# Fitting a minibinder to a Providencia DUF5329 protein

Start with one isoleucine, a greasy side chain on a loop, flanked by serine and threonine. It belongs to our target, a DUF5329 domain-containing protein from Providencia, and lies beside a surface rich in lysine, arginine and histidine. Against this site we place a helical minibinder of 63 residues. All the structures here are modeled, and every effect on binding is an estimate untested by experiment.

The target: MIFLTIFVTTKALALSPEEKMRTEALLTELGKQQNLTFTRNGSGHSAPEAESHLRLKLGKTEKRLQTTEQFIDNVASKSSITGEEYQVTDAQGKVTSANQYLHDLLKNNVDKKPNNPFYPLPINEAPQ

The starting binder: MKEEYKEEIKELRKIAKENGMDEDTVELMILELEDDAEENPRNFTKLIRAFYERIEREAARRR

Computed backbone of the complex, before any changes:
């Protein structure tokens, strides 16, 4: 019987290299979205501004996160000051929570790129 | 960034710490406040007020 989940998942360490790559890829992908409005605390921001903001928050929180999903749920989805959920208005004008948008982006544009010609070999994550 | 903002943030940090807020949480809130103020200075006043309100709620909960 293996009870080793504690062994690998219970440490309060920074994101693993794999999870850090997932999180950074997510934020890079967010910043590429054309005509997206990221609304936080009542103010709209461009995709590059949203990326920049979330990278700052990642830097302050990554050593207490274990997965990209935790970053989305606990950090990127809402104001750390007010608790107000962030919103995304996409290029078609559809408004969704930032939480839902980022989970979909992770699933569809980061995790679902098995033949990404830009990053074909994430297996060896120590690039030099 | 304006000097008066820096002094107000310094006071905010002190008050939050005196009221027992977790230091990592306080620094994350300050980072967000500084980033928002750089892009939209009108947000600074609103977010400062929200920050003090959260400090008060946190202090009240601990009683």
């Amino acid at each position: 019987m293996i009870f080793l989940t504690i062994f690998v998942t219970t440490k309060a360490l920074a994101l693993s290299p794999e999870e850090k790559m997932r999180t950074e890829a997510l934020l890079t992908e967010l910043g590429k979205q054309q005509n997206l409005t990221f609304t936080r605390n009542g103010s709209g921001h461009s995709a590059p501004e949203a990326e920049s903001h979330l990278r700052l928050k990642l830097g302050k929180t990554e050593k207490r996160l274990q997965t990209t999903e935790q970053f989305i749920d606990n950090v990127a989805s809402k104001s750390s000051i007010t608790g107000e959920e962030y919103q995304v208005t996409d290029a078609q004008g559809k408004v969704t929570s930032a939480n839902q948008y980022l989970h979909d982006l992770l699933k569809n544009n980061v995790d679902k790129k098995p033949n990404n010609p830009f990053y074909p070999l994430p297996i060896n994550e120590a690039p030099q | 960034m304006k000097e008066e903002y820096k002094e107000e943030i310094k006071e905010l940090r002190k008050i939050a710490k005196e009221n027992g807020m977790d230091e990592d949480t306080v620094e994350l809130m300050i980072l967000e406040l500084e980033d928002d103020a750089e892009e939209n200075p009108r947000n600074f006043t609103k977010l400062i007020r929200a920050f003090y309100e959260r400090i008060e709620r946190e202090a009240a909960r601990r009683r």

Our isoleucine is target I81, and the binder's second helix runs past it, with the third alongside. Each mutant is made from the best design so far, which we call the working design.

## 1. L31F

Mutant L31F versus the working design: predicted equivalent. In helix 2, the leucine rests against target L56 and K60. Phenylalanine also reaches target H53 and K57, but binder L28 and E32 give up contacts, so the changes may cancel. We keep leucine.

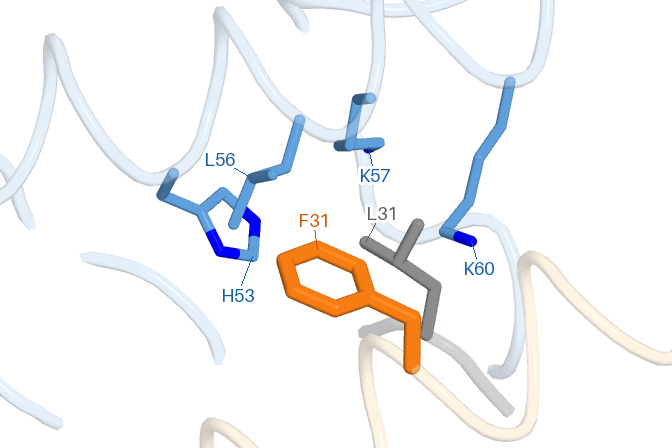
L31F, with the old side chain gray, the new one orange, and target H53, L56, K57 and K60 blue. In every panel, a dashed line is a polar contact in that particular model; the text counts only contacts that most of the models share.

## 2. D24A, E39Q and K46Y

Looking at D24A, E39Q and K46Y, the predicted binding verdict is favorable. In helix 2, A24 surrenders a salt bridge to target R64, while Q39 hydrogen-bonds to target R40 instead of H45 and removes a negative charge near target E49. In helix 3, Y46 trades a hydrogen bond to the target's N41 backbone for packing against T82. Relief of repulsion plausibly helps, though we cannot separate the three replacements. All go forward.

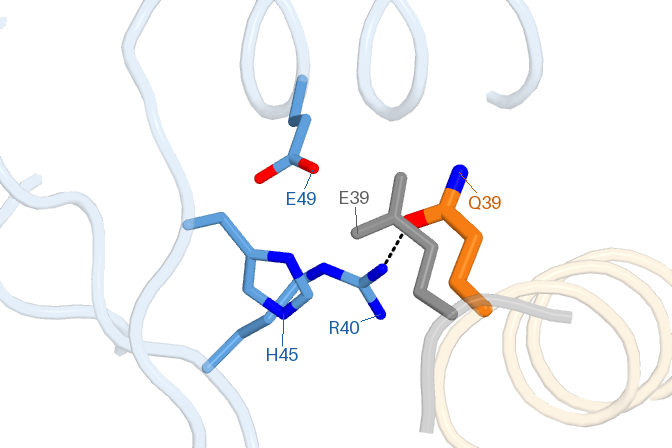
E39Q beside target R40, H45 and E49.

## 3. E32I

Judged against the working design, E32I confers greatly diminished predicted binding. From the middle of helix 2, the glutamate forms a salt bridge with target K57 and hydrogen bonds with target N41, S79 and the S80 backbone. Isoleucine's side chain can do none of this, which probably explains the loss. The mutant cannot be placed reliably, so its contacts are unknown. Glutamate stays.

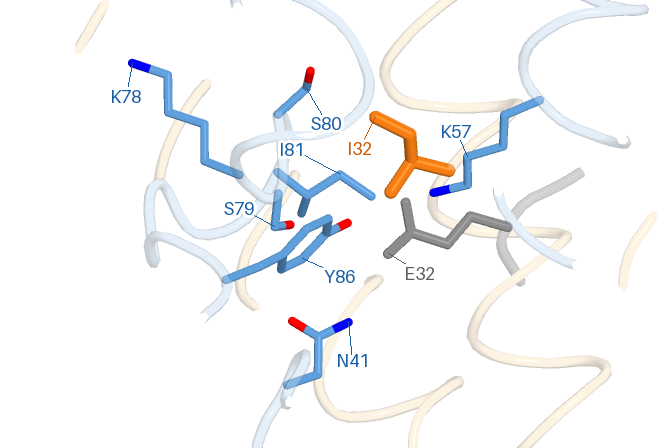
E32I among target residues including N41, K57, S79 and S80.

## 4. A24E

A24E is worth a look, because it doesn't move predicted binding. Alanine only grazes target R64, whereas glutamate lies against it and restores a salt bridge. Perhaps pairing these charges barely repays the cost of taking them from water. We keep alanine.

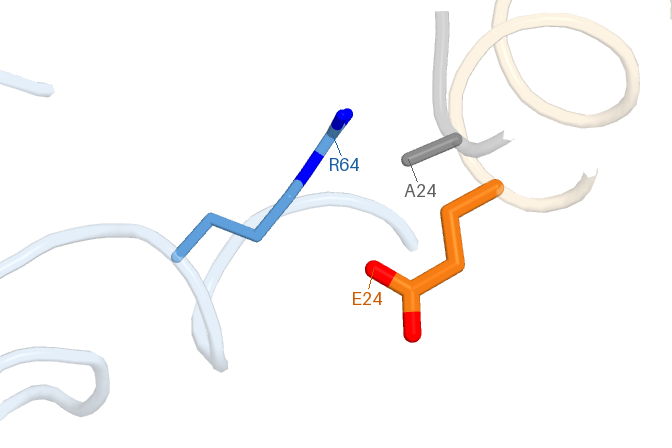
A24E next to target R64.

## 5. L12V

Mutant L12V versus the working design: predicted far worse. Neither side chain, back in helix 1, makes lasting contact with the target. Yet binder E32 loses hydrogen bonds to target N41 and S79 while gaining other contacts, and binder Y46 leaves target T82. A smaller residue may disturb the packing that positions the helices. Leucine stays.

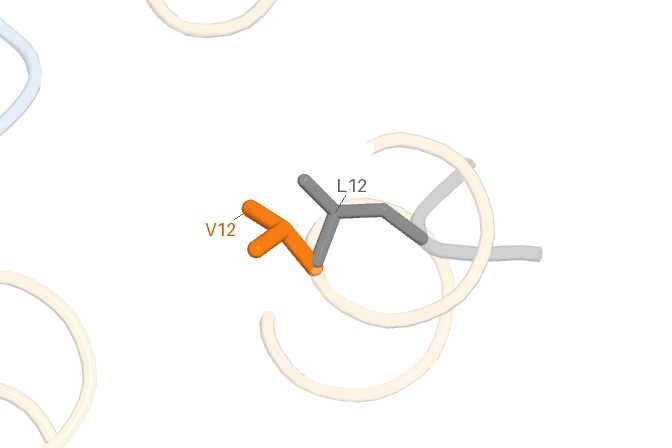
L12V, with no target residue near enough to draw.

## 6. M29E

For M29E, the computed verdict on binding is unfavorable. Both side chains reach from helix 2 to target S80 and I81, but binder L47 now loses touch with I81. A carboxylate is probably a poor neighbor for that hydrophobic residue, and we keep methionine.

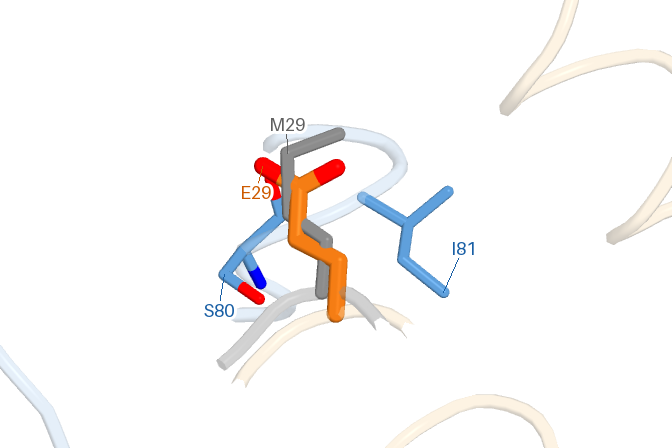
M29E against target S80 and I81.

## 7. M29K, L33I and A50M

Judged against the working design, M29K, L33I and A50M diminish predicted binding. K29 still touches target I81 and hydrogen-bonds to the S80 backbone, a bond that binder R54 loses. I33 in helix 2 and M50 in helix 3 turn glancing contacts into packing against target I81 and T82, respectively. Charge at position 29 is again a suspect, although either companion could contribute. None goes forward.

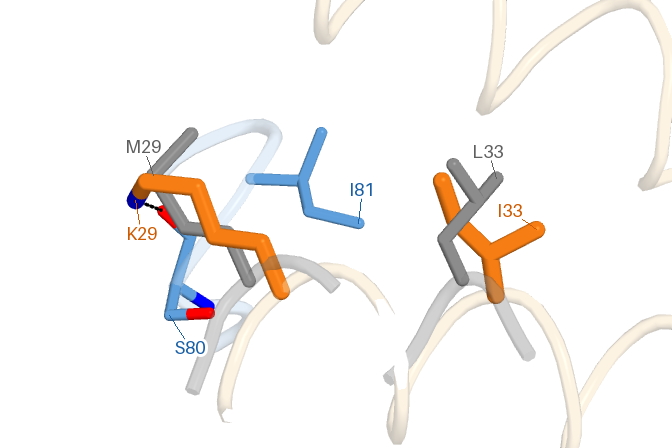
M29K and L33I near target S80 and I81.

## 8. L31A

L31A deserves a look, because it improves predicted binding. Alanine still meets target L56 and K60. Binder L28 now reaches target K60 and binder Q39 settles against target H45, although binder E32 loses its bond to target N41. A small side chain may let helix 2 seat more comfortably, but phenylalanine is tolerated, so size alone cannot be the explanation. We carry alanine forward.

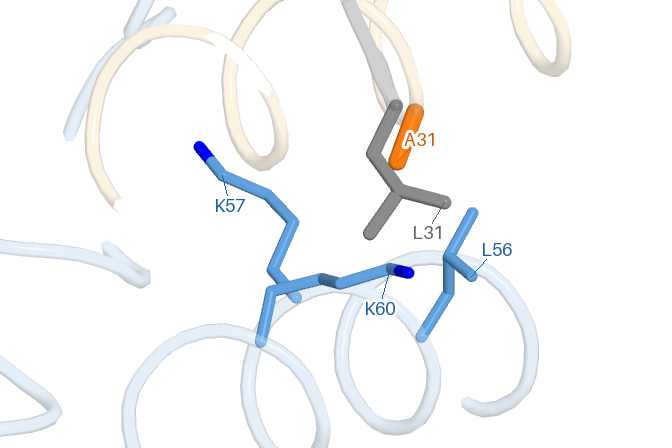
L31A facing target L56, K57 and K60.

## 9. L47Y and R54Q

L47Y with R54Q versus the working design: predicted far worse. Both sit in helix 3. Y47 keeps leucine's contact with target I81, adds target T82 and hydrogen-bonds to target N41. Q54 loses arginine's bond to the target's S80 backbone, and binder N40 lets go of target S43. Either the lost bonds or tyrosine's bulk could be responsible. We drop both replacements.

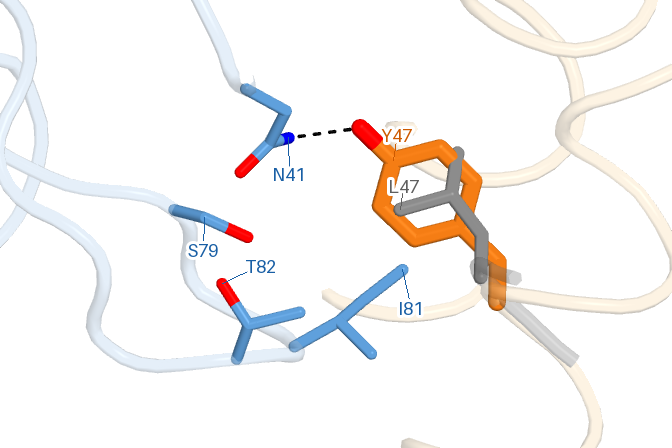
L47Y with target N41, S79, I81 and T82.

## 10. T25D, M29S and R54K

Looking at T25D, M29S and R54K, the predicted verdict is neutral. Early in helix 2, D25 loses threonine's hydrogen bond to target R64. S29 exchanges methionine's packing for a hydrogen bond to target S80. K54 preserves the S80 backbone bond and, along with binder F51, touches target I81, possibly covering for the missing methionine. The working design stands.

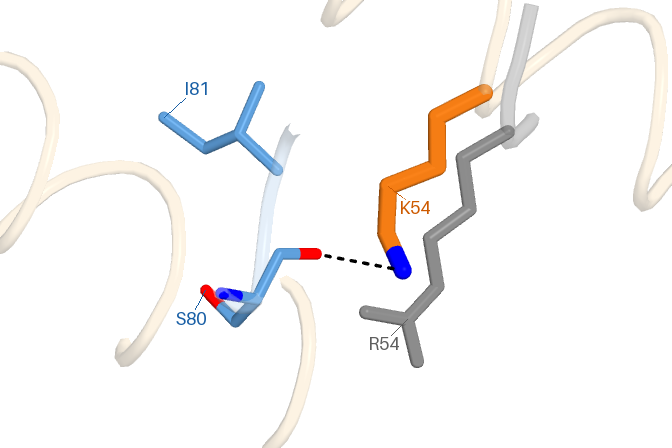
R54K beside target S80 and I81.

## 11. D36E and N43L

Compared with the working design, D36E and N43L confer improved predicted binding. In helix 2, E36 keeps the salt bridge to target R40 and, one carbon longer, also hydrogen-bonds to target N41 and leans on H53. In helix 3, L43 swaps a hydrogen bond to target S43 for packing against N41. Extra reach and extra packing may both help, and the pair goes forward.

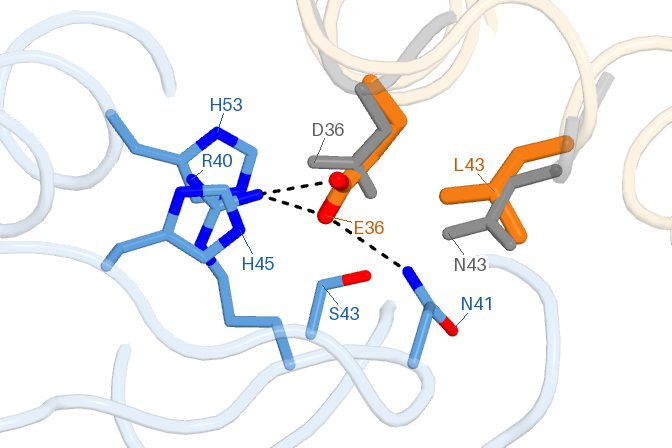
D36E and N43L with target R40, N41, S43, H45 and H53.

## 12. M29H and N40D

M29H with N40D merits a look, because predicted binding doesn't move. Histidine keeps methionine's contacts with target S80 and I81 and adds a hydrogen bond to S80. In the binder's loop, D40 retains the bond to target S43 and also rests against it. Gains and losses elsewhere may even things out. We adopt neither.

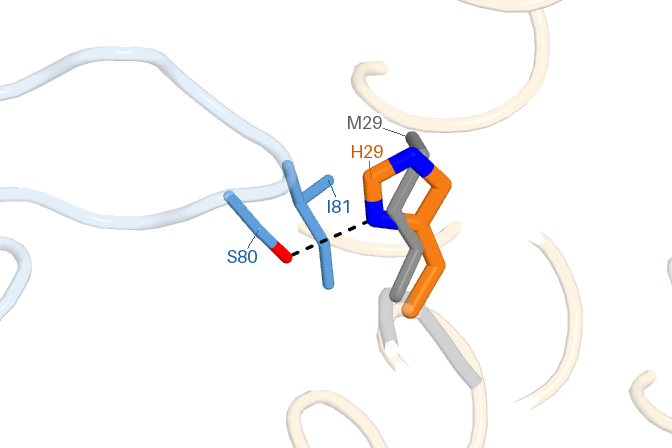
M29H against target S80 and I81.

## 13. T25D

T25D alone versus the working design: predicted equivalent. A hydrogen bond to target R64 becomes a salt bridge. As at binder position 24, offering this arginine an acid brings no apparent reward. Threonine stays.

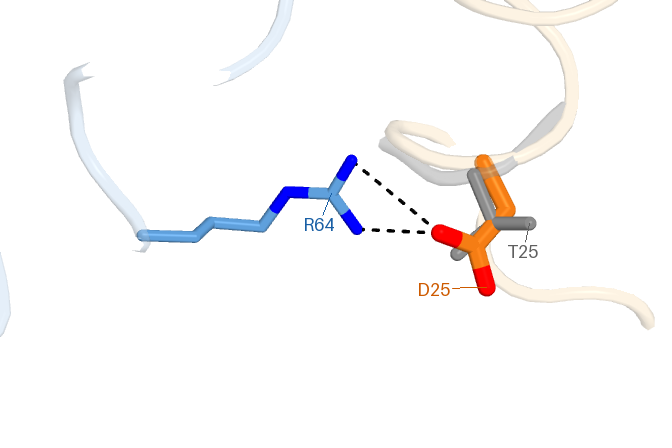
T25D next to target R64.

## 14. E27S and N40D

For E27S and N40D, the modeled verdict on binding is neutral. In helix 2, glutamate only brushes target K60, while serine hydrogen-bonds to it. D40 again holds target S43, but binder L43 slips off target N41, perhaps offsetting the gain. Neither is kept.

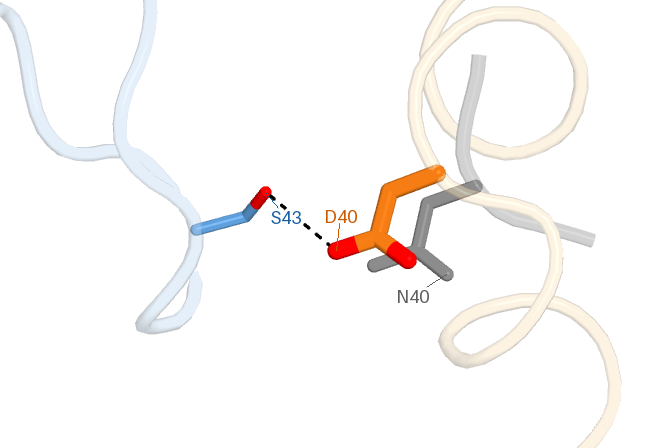
N40D beside target S43.

## 15. E27S, M29H and N40D

Judged against the working design, E27S, M29H and N40D confer no change in predicted binding. Their hydrogen bonds to target K60, S80 and S43 all reappear, while binder D22 and A24 lose hold of target R64. Combining these replacements reveals no hidden benefit, so we leave them out.

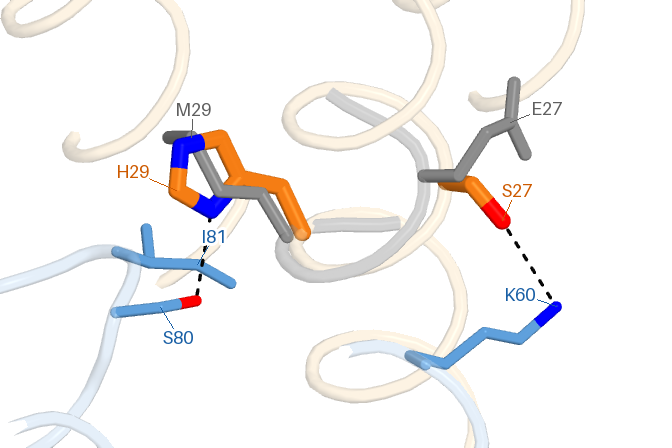
M29H and E27S with target K60, S80 and I81.

## 16. E27S and T45G

E27S with T45G is worth a look, because it leaves predicted binding about where it is. S27 again bonds to target K60. Position 45, in helix 3, has no lasting target contact before or after, and glycine's usual cost to a helix is not evident. The working design is unchanged.

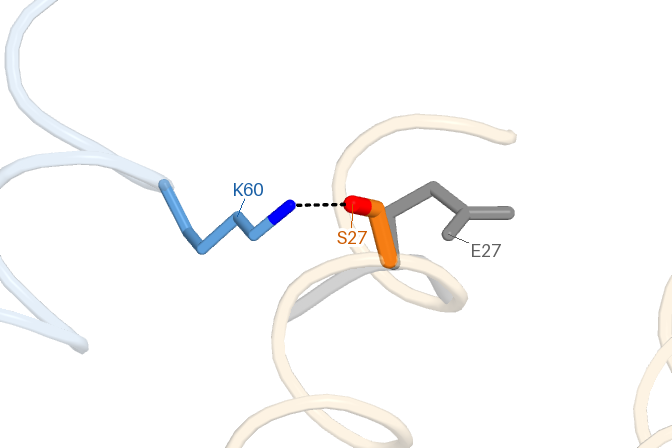
E27S near target K60.

## 17. L47S and R54Y

L47S with R54Y versus the working design: predicted far worse. Serine scarcely reaches target I81, where leucine makes firm contact, and tyrosine loses the bond to the target's S80 backbone. Binder D35 and E36 also stop packing against target H53. A weakened grip on the isoleucine's loop is a likely cause, but we cannot divide the blame. Both are dropped.

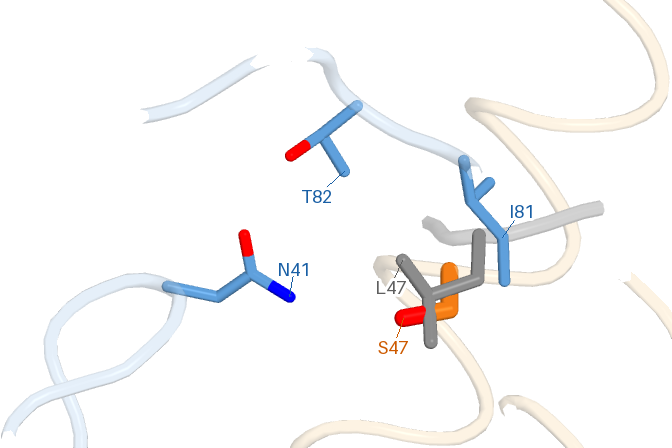
L47S with target N41, I81 and T82.

## What this target wants

The best design overall is mutant 11, which carries D24A, L31A, D36E, E39Q, N43L and K46Y and is predicted to bind far better than the start.

Its sequence: MKEEYKEEIKELRKIAKENGMDEATVELMIAELEDEAEQNPRLFTYLIRAFYERIEREAARRR

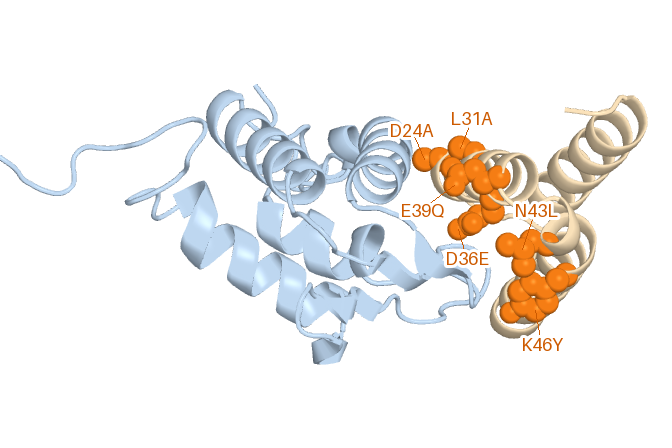
The final complex, with the target pale blue, the binder pale orange and side chains that differ from the start as orange spheres.

The predictions favor an acidic center on helix 2. Binder E32 engages target K57, S79, S80 and Y86, binder D35 meets target H53, and binder E36, introduced together with L43, spans target R40 and N41. Around that center they favor alanine at binder position 31 and, as a group, A24, a neutral Q39 and an aromatic Y46.

At the target's I81 loop, they favor an uncharged residue at binder position 29, and leucine at 47 paired with a long, positive side chain at 54 that reaches the target's S80 backbone. Behind the interface, binder L12 is best left in place.

Extra bonds to target K60 and R64 bring no predicted gain in these mutants. The things to avoid are a hydrophobic replacement for binder E32, a charge at 29, and giving up L47 and R54 together, since those two help hold the loop that carries our isoleucine.